Student: The target is the lipoprotein SmpA/OmlA domain-containing protein from Vibrio.

Target sequence: MKKIILLPALATIALSGCTSPAVQAQNAFARDLAEITNVKQAADILGMPTGKRTLLGKDVYTWQSSRNSQAIKFGFNDFGNLRPESQIINVRCKVELITVENSLDVESRTYDGSVDGCQTYISLLNNFYYSNHPAEDPRKDLATYTDDDFDPDFDW

Starting minibinder: SISFSPEVREAIEIALNLLLKQYGIDEDVDVDYDDNTATVKVGDDYEVKVVQEDDDDDDDDEVRLTMYFLDKNGNIIDEIPIFIDLDDN

Tutor: All structures and binding effects here are computed predictions rather than laboratory measurements.

Student: What does the first trial, Q22E in the binder's first helix, do?

Tutor: The modelled interaction is essentially unchanged. Neither glutamine nor glutamate keeps hold of the target, so the new charge has no steady partner. The starting design remains the template, the one we build on.

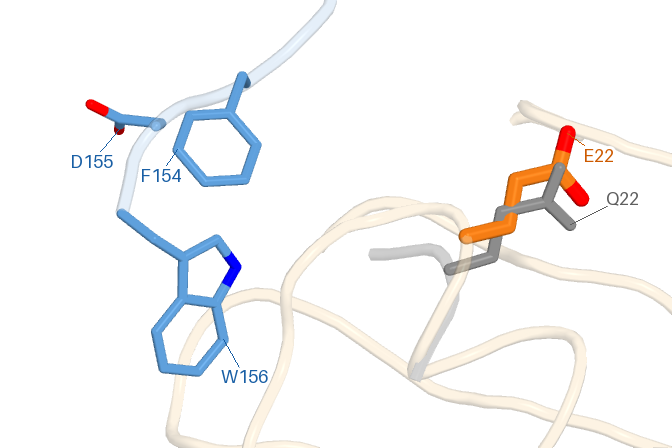
Q22E with target Phe154, Asp155 and Trp156, showing the old side chain in gray, the new in orange and the target in blue. Each close-up shows one of several predicted models, with close polar atoms joined by dashes; a bond that most other predictions lack is treated as absent in the text.

Student: And N17Q, in the same helix?

Tutor: It comes out level in the prediction. The longer amide finds no lasting target contact, just like the shorter one, so Asn17 stays.

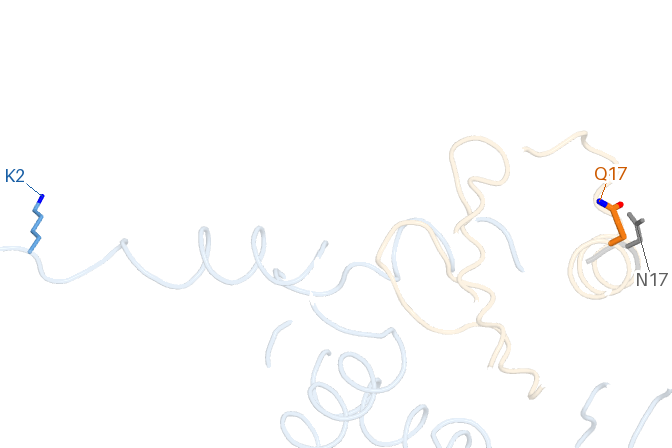
N17Q with target Lys2.

Student: What about Y23E?

Tutor: Predicted binding is about the same, and Tyr23 stays. Neither residue engages the target, although the binder shifts: its Leu19 meets target Ile72 and its Gln22 hydrogen-bonds to target Gln70, while its Phe83 leaves target Ala71.

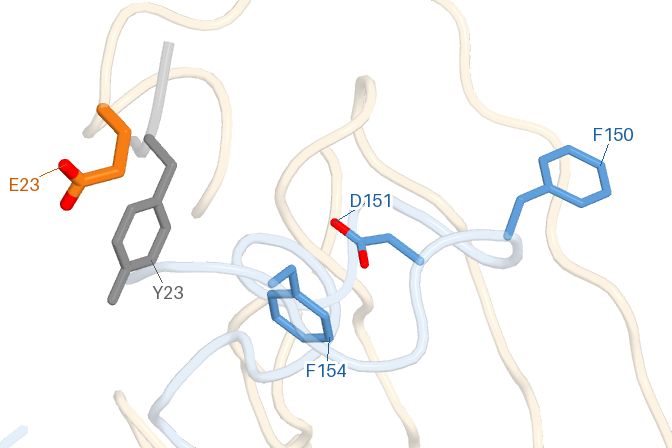
Y23E with target Phe150, Asp151 and Phe154.

Student: How does N73Y fare, in a binder loop?

Tutor: It is a better predicted binder and becomes the template. Asparagine rests against target Pro138, while tyrosine reaches both Pro138 and Leu142. The broad ring probably helps by covering more of that nonpolar surface.

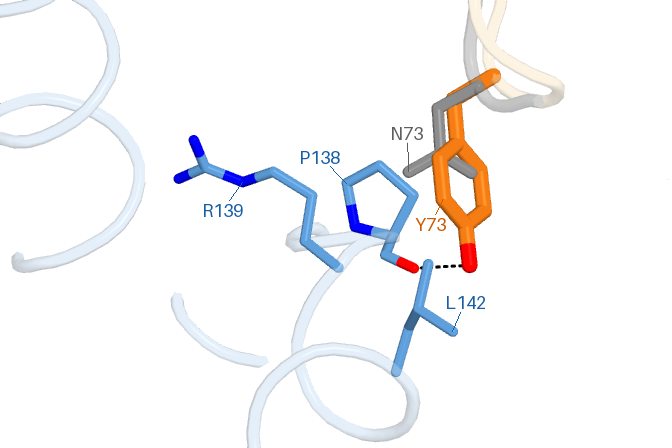
N73Y with target Pro138, Arg139 and Leu142.

Student: What happens with I14Q, I76L, D85I and L86V together?

Tutor: The modelled interaction gets much weaker, so none is kept. In the binder's helix, Gln14 retains target Phe74 but loses Pro84, putting a polar group against a hydrophobic patch. Loop residue 76 trades target Pro21 for Ala25 and Val115. Binder Ile85 keeps its backbone bond to Phe74 and adds contact with target Lys73, while position 86 still only grazes Phe76. Binder Asp78 also ends up near target Asp116, a possible repulsion. No single mutation can be blamed.

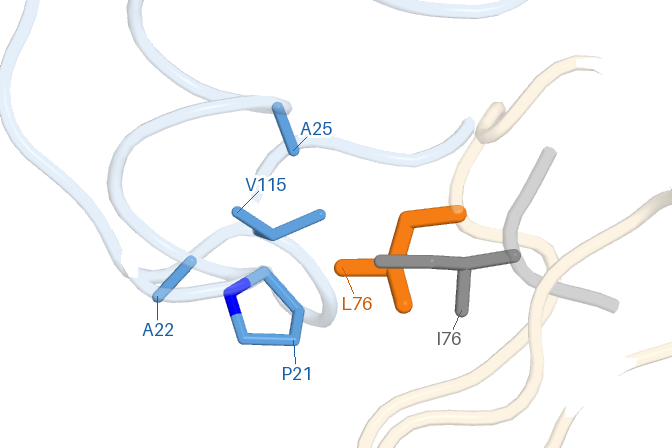
I76L with target Pro21, Ala22, Ala25 and Val115.

Student: And L18M, N36P, D78Q and F83D?

Tutor: This combination comes out ahead in the prediction and is the new template. The binder's flexible Met18 adds target Ile72 to the existing Pro84 contact, while loop position 36 stays uninvolved. In the binder's fifth strand, Gln78 removes a negative charge and brushes target Gln70 and Gln119. Asp83 gives up the ring's contacts with target Ala71 and Lys73 but preserves backbone hydrogen bonds to Ile72 and Phe74. Binder Ile77 gains a backbone bond to Gln119, and Ile80 meets Ala71. The credit belongs to the set.

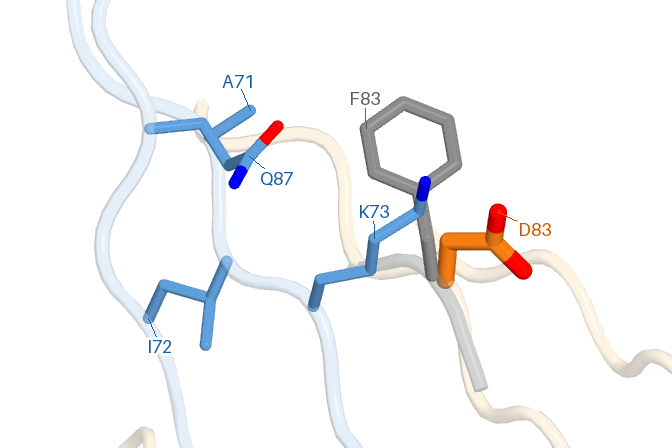
F83D with target Ala71, Ile72, Lys73 and Gln87.

Student: What does A11I do in the helix?

Tutor: It gives a poorer predicted binder, so Ala11 stays. Isoleucine keeps target Phe74 and adds Leu82, but binder Ile84 loses Phe74. Perhaps the branched side chain crowds the packing around that ring.

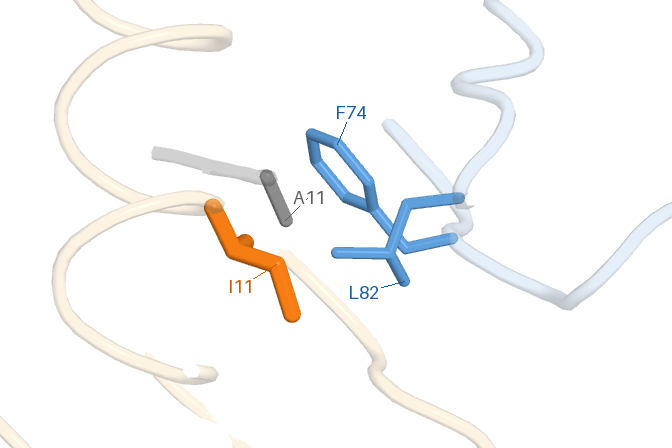
A11I with target Phe74 and Leu82.

Student: And D88Q, in the binder's tail?

Tutor: The prediction hardly moves. Glutamine leans on target Phe76, where the template's aspartate has no lasting contact, but that brings no evident benefit. Asp88 stays.

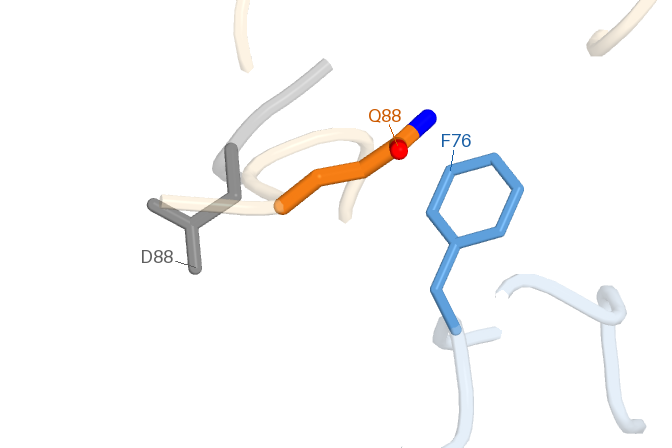
D88Q with target Phe76.

Student: How about Q22D, Y73K, I77P and I80T?

Tutor: They come out behind in the prediction and are dropped. The binder's Tyr73 lies against target Pro138 and Arg139 in this template, whereas lysine only skims Asn127 and the like-charged Arg139. Binder Thr80 keeps target Ala71 and Ile72 but is less hydrophobic than isoleucine. Position 22 still grazes target Gln70, and Pro77 retains the backbone bond to Gln119, though binder Ile76 loses its own. Losing the ring may matter, but this trial doesn't isolate it.

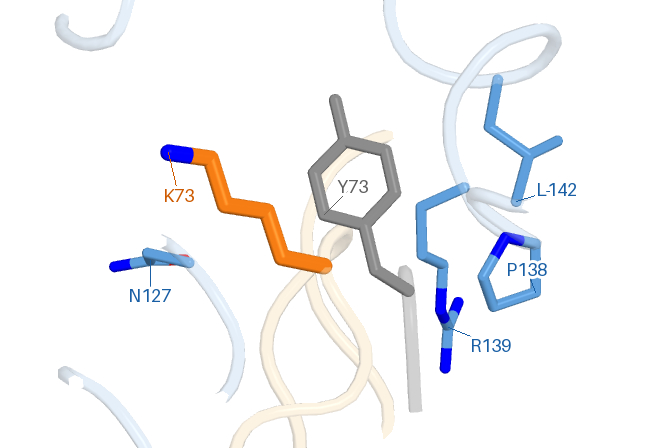
Y73K with target Asn127, Pro138, Arg139 and Leu142.

Student: What about Q52R, in the third strand?

Tutor: Predicted binding stays much as it is. Neither side chain settles against the target, and the template keeps Gln52.

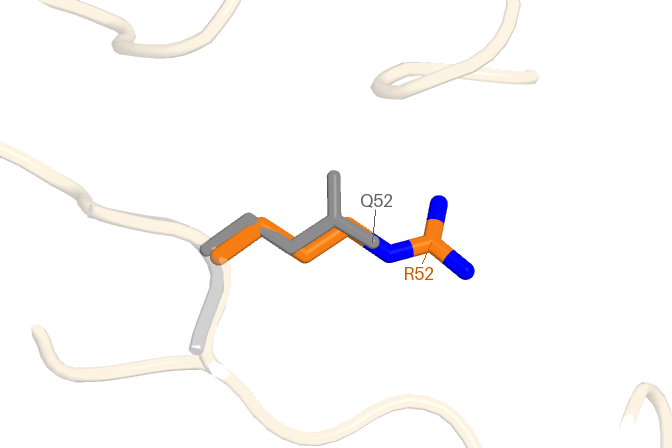
Q52R, with no target residue close enough to draw.

Student: And E7P, V51I and E79V?

Tutor: The modelled interaction gets stronger, and all three join the template. Binder Glu79 sits beside target Asp116, negative against negative. Valine removes that pairing while still touching Asp116 and hydrogen-bonding to it through the backbone. Binder Ile51 settles against target Ser20, where valine only brushed Pro21, and Pro7 makes lighter contact with Phe76 than glutamate did. Elsewhere, binder Gln22 gains a hydrogen bond to target Gln70, while contacts with Pro138, Gln119 and Ala71 are shed. Relieving repulsion is a plausible explanation, though E79V is not tested alone.

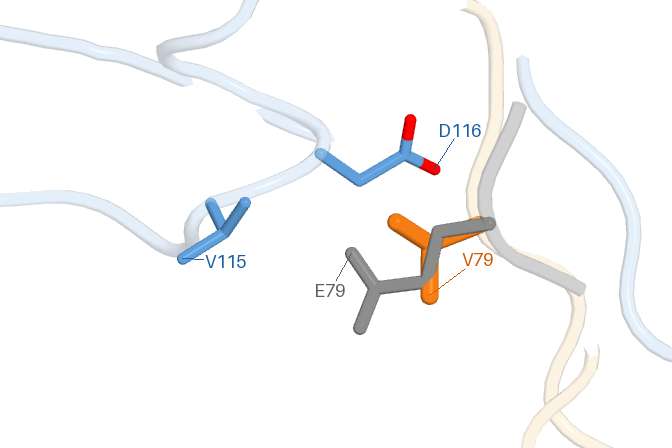
E79V with target Val115 and Asp116.

Student: What does P81I do in the fifth strand?

Tutor: Predicted binding weakens, so Pro81 stays. Proline nestles against target Ala71 and Ile89, with a backbone bond to Ile72. Isoleucine adds a backbone bond to Gln70 but loses Ile89, and binder Gln22 and Ile51 lose their contacts too. Proline's compact, rigid ring may seat the strand better.

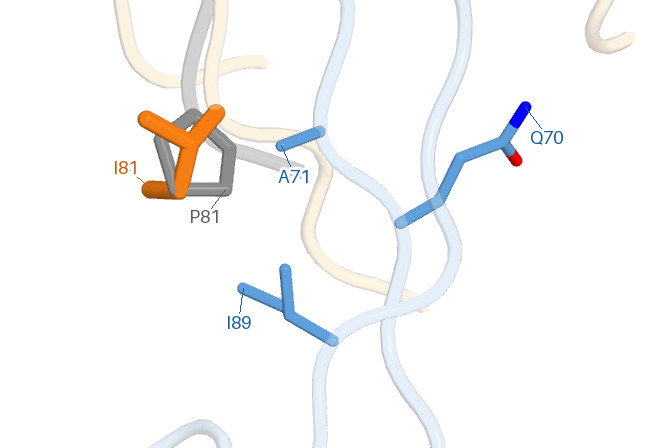
P81I with target Gln70, Ala71 and Ile89.

Student: And I77W, in the same strand?

Tutor: It falls behind in the prediction and is not kept. Isoleucine lightly touches target Arg67 and Gln119. Tryptophan makes a backbone bond to Gln119, and binder Ile51 and Ile80 gain contacts, so the contacts don't explain the decline.

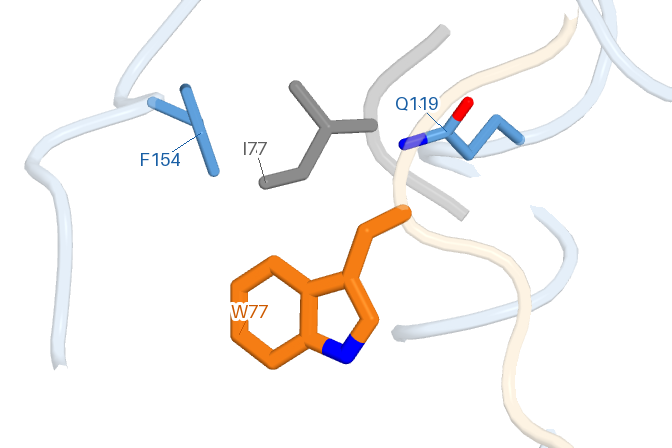
I77W with target Gln119 and Phe154.

Student: What about Y68M, in the fourth strand?

Tutor: That is a far poorer predicted binder, so Tyr68 stays. Tyrosine covers target Pro21 and Ala22, while methionine holds only Pro21. Binder Ile76 also loses Pro21, although Ile51 picks it up. A flat ring appears to fit this end of the target's helix better than a flexible chain.

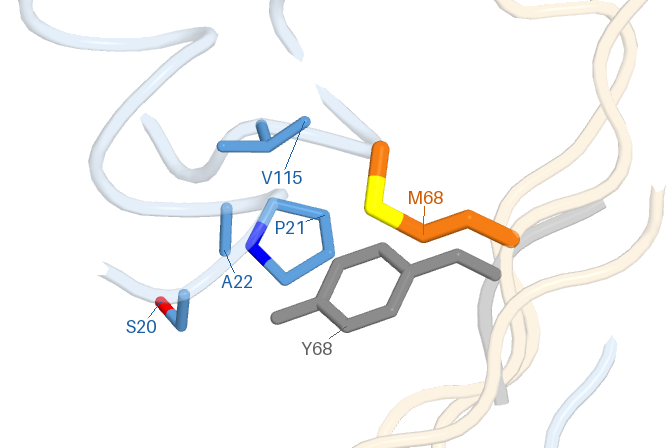
Y68M with target Ser20, Pro21, Ala22 and Val115.

Student: How does D83H compare?

Tutor: It ties with the template in the prediction, and Asp83 stays. Both residues bond to target Ile72 and Phe74 through the backbone, as neighboring strands do in a sheet, which may explain why the side chain matters little.

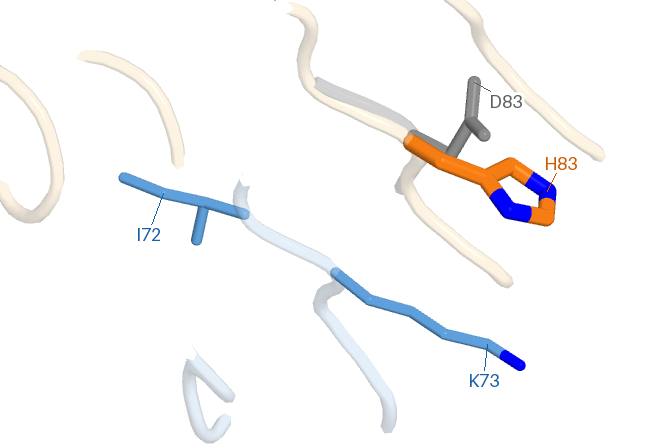
D83H with target Ile72 and Lys73.

Student: And I51V, D83S and I84V?

Tutor: The modelled interaction is again about equal, and the template stands. Binder Ser83 preserves the same backbone bonds, and Val84 still meets target Phe74. Val51 only brushes target Ser20 and Pro21, so isoleucine's closer contact with Ser20 seems dispensable in this combination.

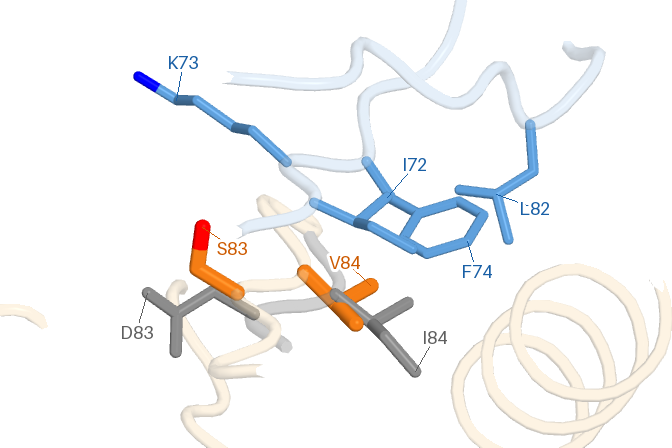
D83S and I84V with target Ile72, Lys73, Phe74 and Leu82.

Student: What about Y68L, K72L, Y73D and Q78M?

Tutor: They come out far behind in the prediction and are discarded. Binder Leu68 keeps target Pro21 but loses Ala22, as methionine did. Asp73 only grazes target Pro138 and Arg139, where tyrosine lay against Arg139 and Leu142. Binder Leu72 loses lysine's faint touch on Leu142, and Met78 swaps a hydrogen bond to target Ser69 for a backbone bond to Gln119. Losing both rings is a likely cause, though the four effects can't be separated.

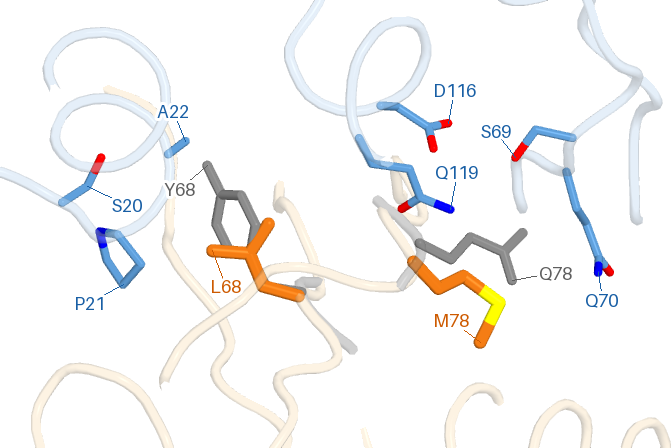
Y68L and Q78M with target Ser20, Pro21, Ala22, Ser69, Gln70, Asp116 and Gln119.

Student: Which design is best overall?

Tutor: The template carrying E7P, L18M, N36P, V51I, N73Y, D78Q, E79V and F83D. It is a far better predicted binder than the start, with a confidently modelled interface.

Final sequence: SISFSPPVREAIEIALNMLLKQYGIDEDVDVDYDDPTATVKVGDDYEVKVIQEDDDDDDDDEVRLTMYFLDKYGNIIQVIPIDIDLDDN

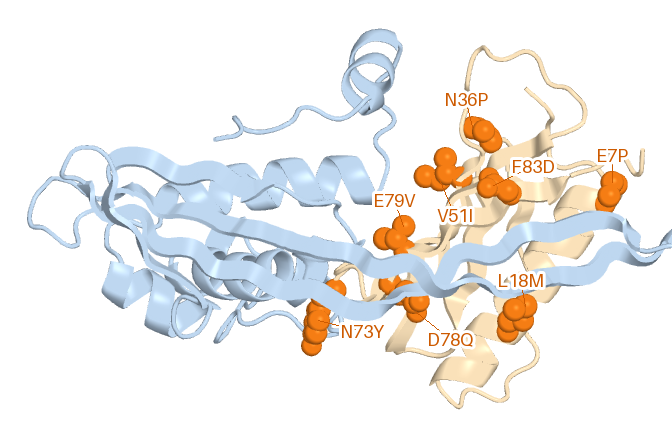
The final complex, with the target in pale blue, the binder in pale orange and side chains that differ from the start as orange spheres.

Student: So what does this target want from a binder?

Tutor: The predictions favor a strand that pairs with target Ile72 and Phe74 through the backbones of binder positions 81, 83 and 85. Proline suits 81, while 83 accepts several side chains. Around target Ile72, Phe74 and Pro84, they favor hydrophobic cover from binder Ile14, Ala15, Met18, Ile80, Ile82 and Ile84, with a small residue at 11.

They also favor two tyrosines in the binder: Tyr68 over target Pro21 and Ala22, and Tyr73 against Arg139 and Leu142. Neutral residues at binder 78 and 79, near target Asp116, look preferable, though that evidence comes from combined mutations.

Avoid replacing those rings, adding bulk at binder 11 or 77 and, more tentatively, making 14 or 80 polar. An extra contact alone is no guarantee of stronger predicted binding.